# Sequence variants of a minibinder against a bacterial decarboxylase

The target was 2-oxo-4-hydroxy-4-carboxy-5-ureidoimidazoline decarboxylase from Gammaproteobacteria.

Target sequence: MLITELNALQPQAAHSAFMQCCTANAWVVRMVAAMPYNNLVALTAQADISWQNLTEADYLQAFEGHPKIGDVSSLREKYRSTEKIAAGEQSGVNTATEQALSELKQLNDDYQEKFGFIFIVCATGKTATQMLAILVKRYANNRTEEIINAAEEQRKILQLRIEKMMAAAAPITPASNVKES

Starting minibinder: NAGGDNPADRGMPAYAIRAELRRLVRETVRLARRLAVEEDGDEYERLERAITRLAGEWIRLAKFARPRGIKETN

Folding the sequences together gives this model.
Amino acid sequence: MLITELNALQPQAAHSAFMQCCTANAWVVRMVAAMPYNNLVALTAQADISWQNLTEADYLQAFEGHPKIGDVSSLREKYRSTEKIAAGEQSGVNTATEQALSELKQLNDDYQEKFGFIFIVCATGKTATQMLAILVKRYANNRTEEIINAAEEQRKILQLRIEKMMAAAAPITPASNVKES
Amino acid sequence: NAGGDNPADRGMPAYAIRAELRRLVRETVRLARRLAVEEDGDEYERLERAITRLAGEWIRLAKFARPRGIKETN
């Protein structure tokens, strides 16, 4: 979407577009209120400003906008290309990778039980084993610290989603929310 | 019987379980940092196995400790 197309959206359509980047209503309202945007740099800078001073309730609302990954097959697909790049080899049957995916699935479930929200991570450029180590460290935190960590990861994700939305060709249909990030 | 060496299985006191939880986190994170810069394929795979094993040990101990009021961090 071009910046001029974003600025031309009706308020409700602009609200819906920002909801695709982050589901915290307070953040979306701030982003719409700061329209129009001069360029992508101004847009991404305002996204960080709008993210400041949100409440815990706002963060939890943002976290709920992510789909859960409920099985090892879904986790394998998510980390497939990252694992191949990191390993520098064909990643057919790798016993350590399969064990890491199994532990990731279990620890994701345990994380949600402990903290009351799903594990939020910006996974770009990380392997399944690296993600497992991150999750072990994050699970060990107290909830107050973990909200801050999750909020920072959510900020990275919303920035990537804004860039994806603005890089897409002008949609006849609103950009599909395919979880490829 | 690798699971039999878990401190919880031996009736370890809460402070020892807490120390072991912290140790497992530190080692898992330390090895993950080494993994990120490892260029030798055989060593990379050994690090992956070690990280996965340590994380699994940590998960099992944390699950034992949590219902008993022993927090993973403090």
């Amino acid at each position: 979407m071009l910046i001029t197309e974003l600025n031309a959206l009706q308020p409700q359509a602009a609200h819906s577009a920002f909801m695709q980047c982050c589901t915290a209503n307070a953040w979306v309202v701030r982003m719409v209120a700061a329209m129009p945007y001069n360029n992508l740099v101004a847009l991404t800078a305002q996204a960080d400003i709008s993210w400041q001073n949100l409440t815990e309730a706002d963060y939890l609302q943002a976290f709920e906008g992510h789909p859960k990954i409920g099985d090892v097959s879904s986790l394998r697909e998510k980390y497939r290309s990252t694992e191949k790049i990191a390993a520098g080899e064909q990643s057919g049957v790798n016993t350590a990778t399969e064990q890491a995916l199994s532990e990731l699935k279990q620890l994701n479930d345990d994380y949600q039980e402990k903290f009351g929200f799903i594990f939020i991570v910006c996974a770009t450029g990380k392997t399944a084993t690296q993600m497992l180590a991150i999750l072990v460290k994050r699970y060990a935190n107290n909830r107050t610290e973990e909200i801050i960590n999750a909020a920072e990861e959510q900020r990275k994700i919303l920035q990537l989603r804004i860039e994806k939305m603005m890089a897409a060709a002008a949609p006849i249909t609103p950009a599909s929310n395919v979880k490829e990030s | 019987n690798a699971g039999g060496d878990n401190p919880a299985d031996r009736g370890m006191p809460a402070y020892a379980i807490r120390a072991e939880l912290r140790r497992l986190v530190r080692e898992t994170v330390r090895l993950a940092r080494r993994l990120a810069v490892e260029e030798d394929g055989d060593e990379y795979e050994r690090l992956e196995r070690a990280i996965t094993r340590l994380a699994g040990e940590w998960i099992r101990l944390a699950k034992f400790a949590r219902p008993r009021g022993i927090k993973e961090t403090n």

All structures and effects of mutations described here were predicted by computer rather than measured.

## 1. V29W

The V29W variant was predicted to bind about as tightly as its parent, the starting design. In the binder's first helix, V29 rested against target K137. Tryptophan also reached target A133 and I134, but binder T28 and R66 lost their packing against target V136 and K114, respectively. Gains and losses may have cancelled, and valine was retained.

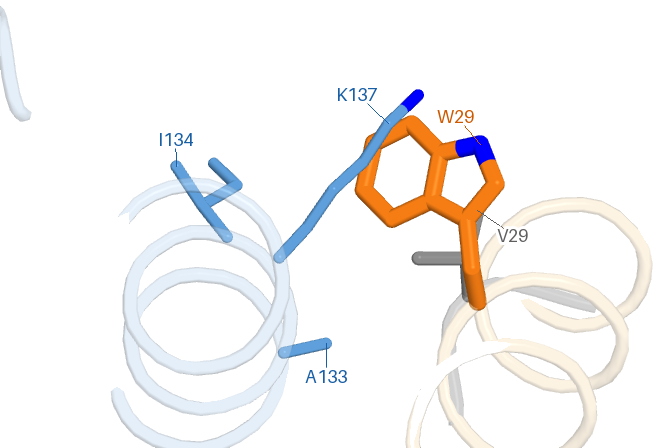
V29W beside target A133, I134 and K137, with the old side chain in gray, the new one in orange and target residues in blue. Each close-up shows one of several predicted models, with close polar atoms joined by dashes; a bond that most other predictions lack is treated as absent in the text.

## 2. Y44M

The Y44M mutant looked like a wash in the prediction. Y44, in the binder's second helix, only grazed target T127, and methionine found no lasting partner, so there was probably little to lose. The parent was unchanged.

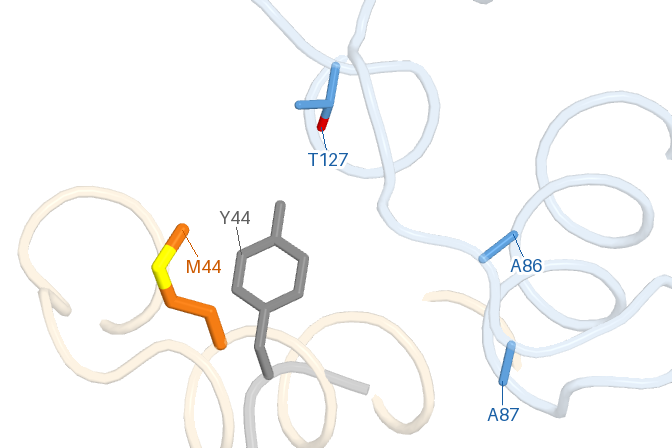
Y44M near target A86, A87 and T127.

## 3. I51L/K63I

Predicted binding after I51L/K63I was far weaker, and the pair was dropped. In the parent's second helix, I51 leaned on target T129, while K63 lay against target Q106 and formed a salt bridge with target D110. The variant could not be placed reliably on the target. Altered side-chain branching, the lost charge or both could have been responsible.

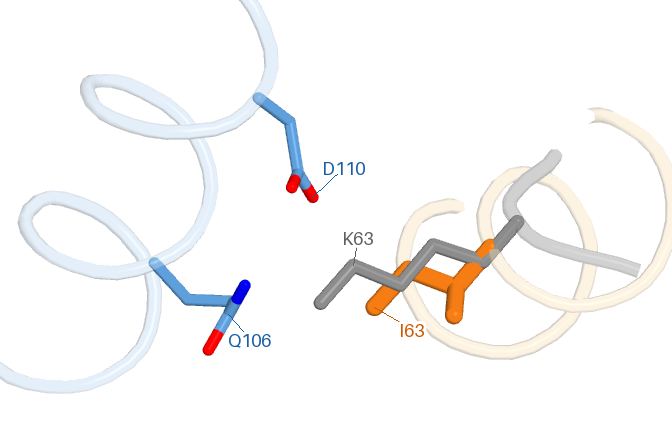
K63I beside target Q106 and D110.

## 4. V25A/E48L

The complex with V25A/E48L was predicted to be much less stable than that with the parent, which was retained. Binder V25, in the first helix, had touched target A140, and binder E48, in the second, had packed against and hydrogen-bonded to target T129. Alanine has a shorter reach, and a leucine side chain cannot form hydrogen bonds. No dependable binding arrangement emerged, and the two effects could not be separated.

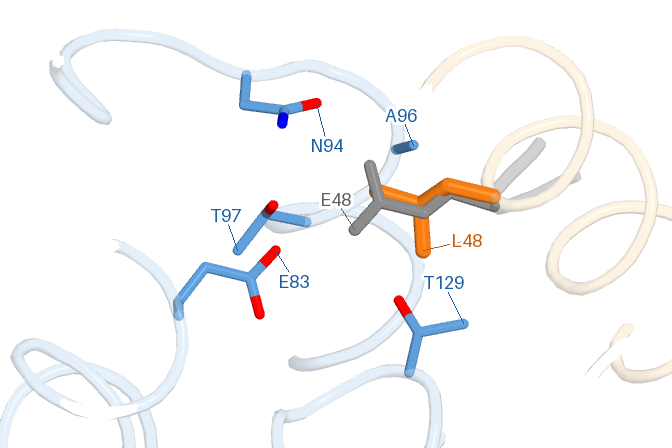
E48L, overlaid on the parent's pose, with target E83, N94, A96, T97 and T129.

## 5. E45R/K63R

The E45R/K63R mutant looked like a large improvement in predicted binding and became the parent. Both mutations lay in the second helix. E45 had no consistent partner, whereas R45 hydrogen-bonded to the backbone of target K84, a loop residue against which binder Y44 now packed. R63 preserved the salt bridge to target D110 and leaned on that residue instead of target Q106. Arginine's long reach and hydrogen-bond donors suit both backbone carbonyls and carboxylates, but neither mutation was tested alone.

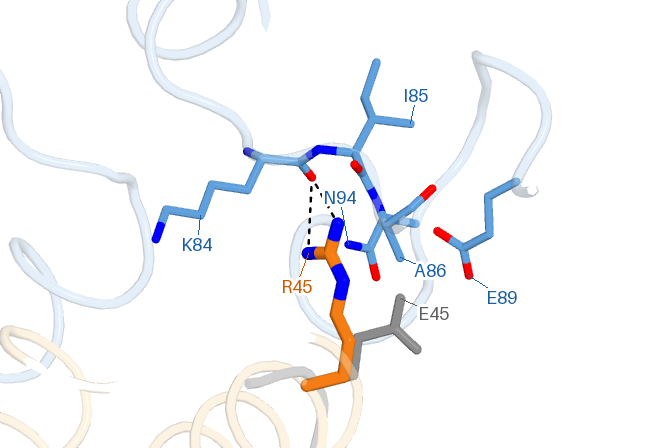
E45R with target K84, I85, A86, E89 and N94.

## 6. W58F

Binding after W58F was computed to be far weaker, so tryptophan stayed. From the binder's second helix, W58 had covered a largely hydrophobic patch formed by target L107, V136, Y139 and A140. With the smaller ring, the binder's placement became uncertain, suggesting that this particular parent depended on the broader coverage.

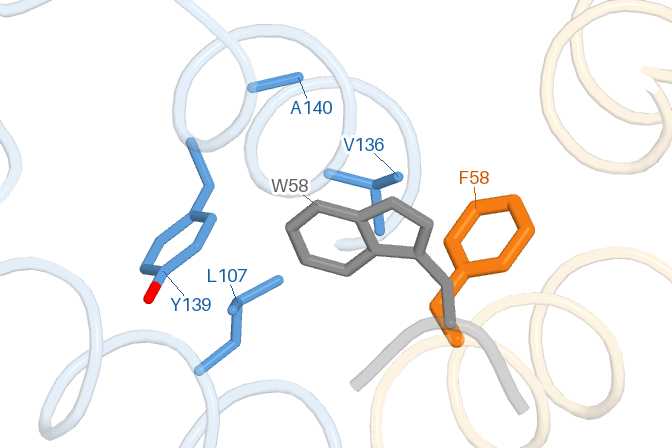
W58F, overlaid on the parent's pose, with target L107, V136, Y139 and A140.

## 7. R66M

The R66M variant was predicted to bind far less tightly than the parent and was set aside. R66, late in the binder's second helix, had hydrogen-bonded to target Y139, whereas methionine merely rested against it. Binder T28, E72 and T73 also lost their respective contacts with target V136, Y139 and A140. The position appeared to need a polar or positively charged tip.

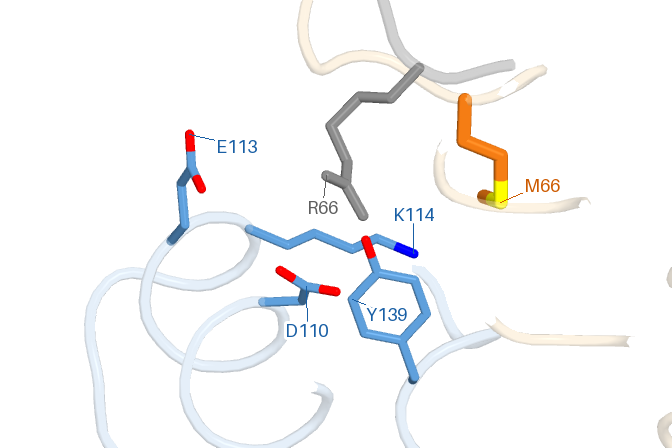
R66M among target D110, E113, K114 and Y139.

## 8. E72I

In the prediction, the E72I mutant looked like an improvement, and it became the parent. This binder loop position gave up a salt bridge with target K114 but stayed against target Y139, whose aromatic ring may suit a hydrophobic neighbor better. Binder R63 gained a hydrogen bond to the backbone of target Q106. Meanwhile, binder V25 replaced T28 against target V136, and binder N74 replaced T73 against target A140.

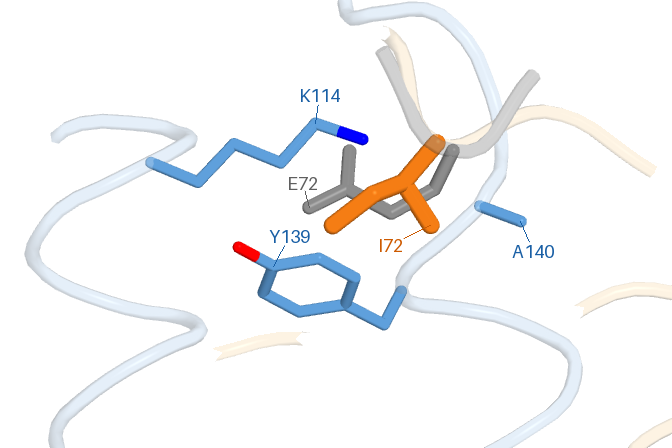
E72I beside target K114, Y139 and A140.

## 9. E48Q

Modelled binding after E48Q was weaker, and glutamate was kept. In this parent, binder E48 hydrogen-bonded to target N94 and lay against target T129. Glutamine kept that packing and added target A96, but its hydrogen bond went to target E83. The negative charge or the link to N94 may have mattered more than the added packing.

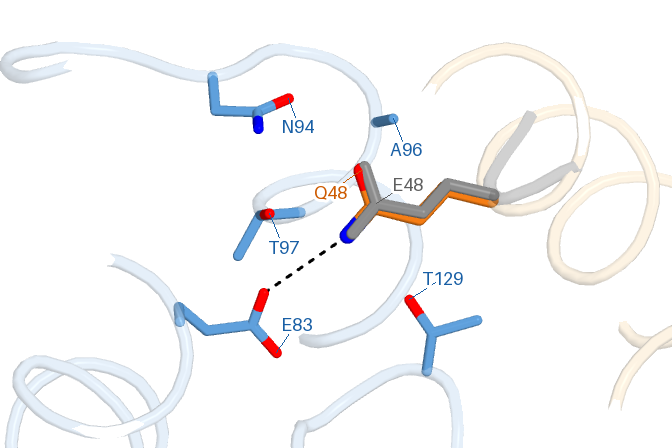
E48Q with target E83, N94, A96, T97 and T129.

## 10. E48G

The complex with E48G was predicted to be far weaker than that with the parent, and the mutation was discarded. Glycine lost the hydrogen bond to target N94 and scarcely reached target T129. Binder R45 also lost a salt bridge to target E89, and binder R63 its bond to the backbone of target Q106. Besides removing the side chain, glycine may have loosened the helix carrying all these residues.

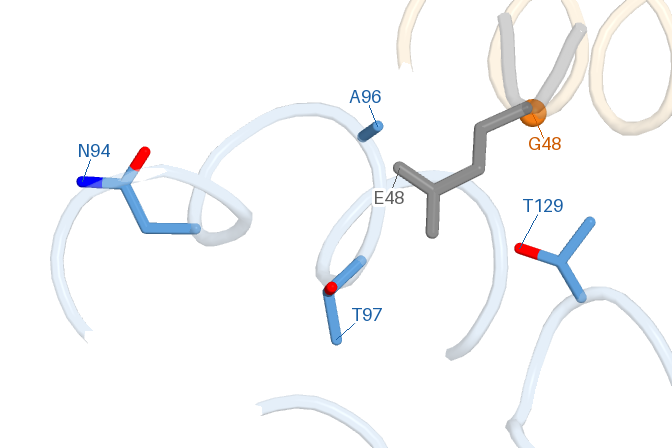
E48G near target N94, A96, T97 and T129.

## 11. W58F

On the current parent, the W58F mutant looked like a step forward in predicted affinity and was carried forward. Phenylalanine held on to target V136 and Y139 but no longer reached target L107. Binder T28, R45 and A62 gained packing against target V136, E89 and Y139, respectively, while binder R63 lost its bond to the target Q106 backbone and binder N74 left target A140.

The same mutation had been very damaging in variant 6, whose parent differed only in lacking E72I. Perhaps binder I72 secured the region around target Y139 well enough for a smaller ring to settle in. The contacts did not establish that mechanism, but the comparison showed how a mutation's effect can reverse with its background.

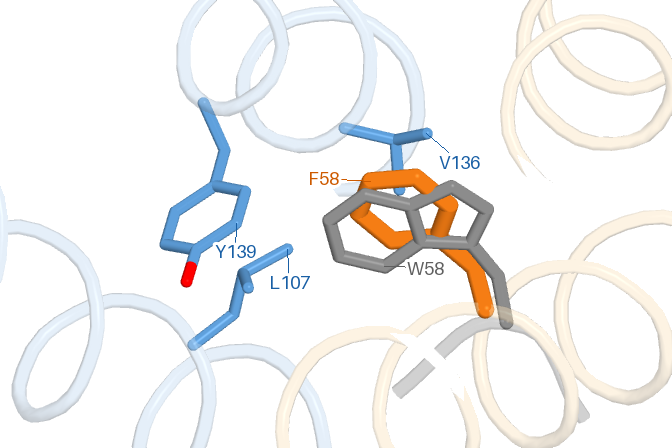
W58F beside target L107, V136 and Y139.

## 12. A62G

Predicted binding after A62G was about the same, and alanine was retained. Removing this methyl group from the second helix ended its contact with target Y139. Binder V25, E48 and I72 also lost interactions with target K137, N94 and Y139, respectively. The contacts did not explain why these losses cost so little.

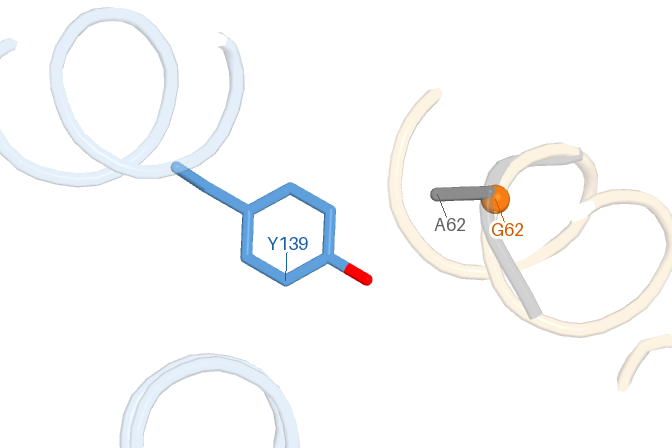
A62G next to target Y139.

## 13. A32L

The A32L variant was expected to bind about as tightly as the parent and was not adopted. In the first helix, alanine only brushed target A133, while leucine packed against both it and target Q130. That gain may have been offset as binder V25, L35 and R45 came away from target K137, T129 and A86, respectively.

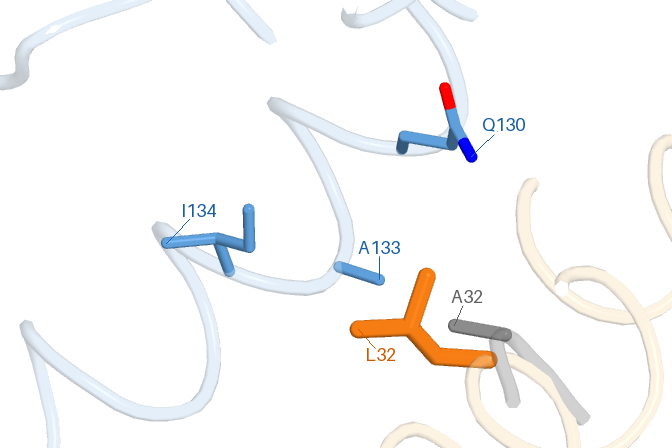
A32L with target Q130, A133 and I134.

## 14. L35A

The L35A mutant looked neutral in the calculation, leaving the parent in place. Leucine, in the first helix, had rested on target T129, whereas alanine just skimmed target K84. Binder E48 gained packing with target A96, and binder R45 lost packing with target E89. The leucine contact seemed dispensable.

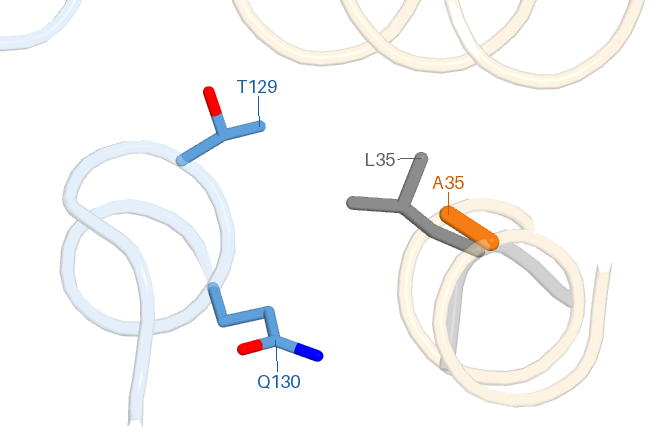
L35A near target T129 and Q130.

## 15. R66K

Computed binding after R66K was essentially unchanged, and arginine stayed. In this parent, binder R66 lay along target E113 and K114 and formed a salt bridge with E113. Lysine preserved the bridge without the packing, and binder A62 lost contact with target Y139. Together with R66M, this suggested that positive charge mattered more here than arginine's exact shape.

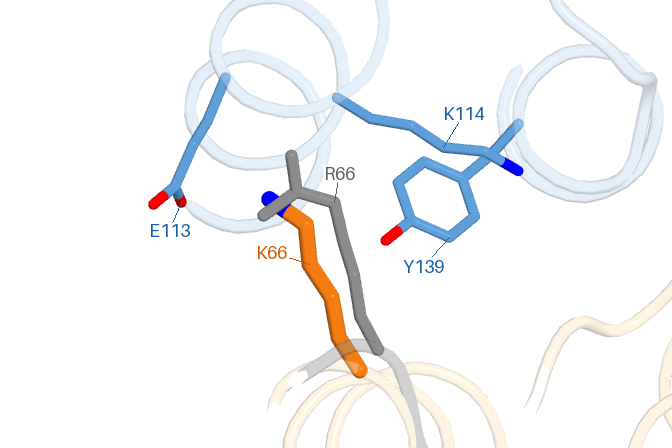
R66K beside target E113, K114 and Y139.

## 16. L35V/I59F

The L35V/I59F variant was predicted to bind less tightly than the parent and was dropped. Valine lost the contact with target T129. In the second helix, I59 had touched target E103 and L107, whereas phenylalanine spread across target L107, L135, V136 and Y139. Binder T52 shifted from target A100 to L132, and the backbone of binder G56 lost its hydrogen bond to target E103. The bulky ring may have displaced the helix. The tolerance of L35A pointed the same way, but valine favors helices less than alanine does and could also have contributed.

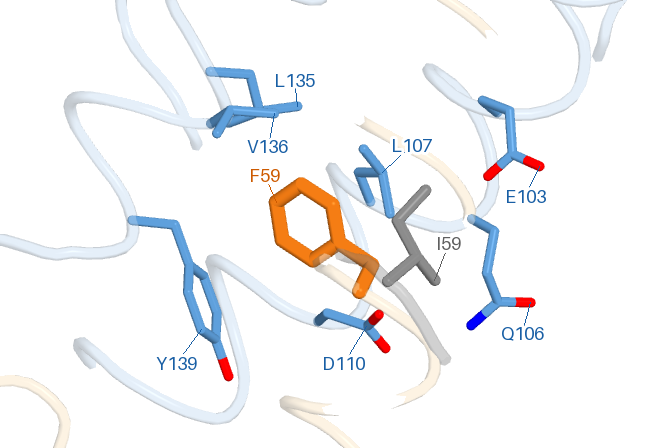
I59F among target E103, Q106, L107, D110, L135, V136 and Y139.

## 17. A62F

The A62F mutant looked like a step backward in predicted binding and was not kept. Phenylalanine touched target Y139, as alanine had. Binder R60 gained a salt bridge with target E103, but binder G56 lost its backbone hydrogen bond to that residue, and binder V25 and R45 parted from target K137 and A86, respectively. Since glycine was tolerated here, excess bulk was a plausible cause.

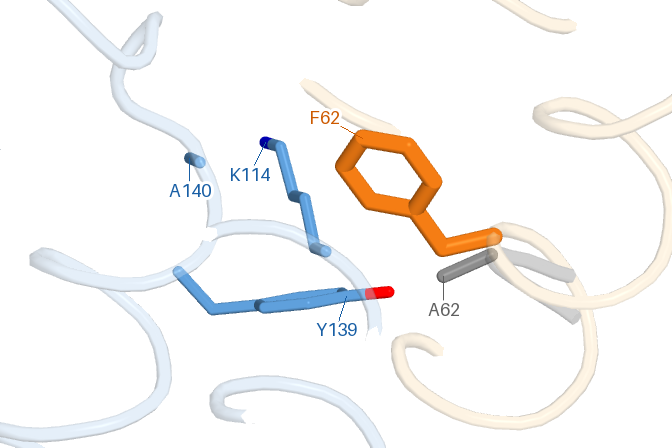
A62F with target K114, Y139 and A140.

## The final design and what the predictions favored

The best design was variant 11, which carried E45R/W58F/K63R/E72I. Its interface was modelled with confidence, and its predicted binding was far stronger than that of the starting design.

Final sequence: NAGGDNPADRGMPAYAIRAELRRLVRETVRLARRLAVEEDGDEYRRLERAITRLAGEFIRLARFARPRGIKITN

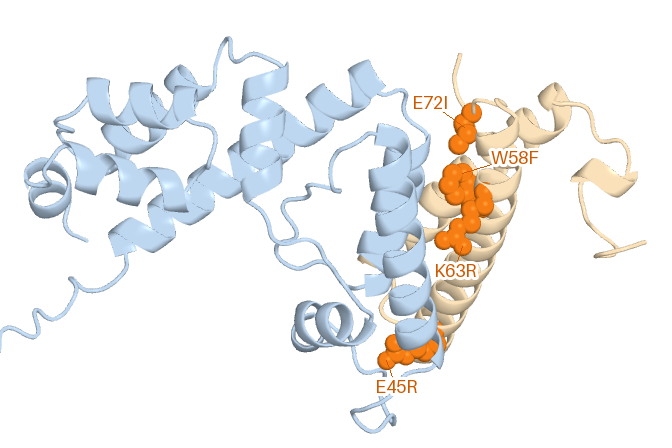
The whole final complex, with the target in pale blue, the binder in pale orange and the side chains of E45R/W58F/K63R/E72I as orange spheres.

The predictions favored a hydrophobic center of moderate bulk, with binder F58, I59, a small residue at 62 and the loop residue I72 covering target L107, V136, Y139 and A140. Phenylalanine was preferred at 58 only with I72 present, and tryptophan was far better alongside E72. The binder's first helix lined this center, placing V25, T28 and V29 along target A133, V136 and K137, but larger residues at binder 29 or 32 brought no benefit.

On either side, the predictions favored charged anchors. At one end, binder E48 met target N94 and T129, and binder R45 reached target K84 and E89. At the other, binder R63 paired with target D110, and either arginine or lysine at binder 66 paired with target E113. The arginines at 45 and 63 were supported only as a pair.

The binder changes to avoid, according to the predictions, were glutamine or glycine at 48, methionine at 66, a bulky ring at 62, and the combinations I51L/K63I, V25A/E48L and L35V/I59F.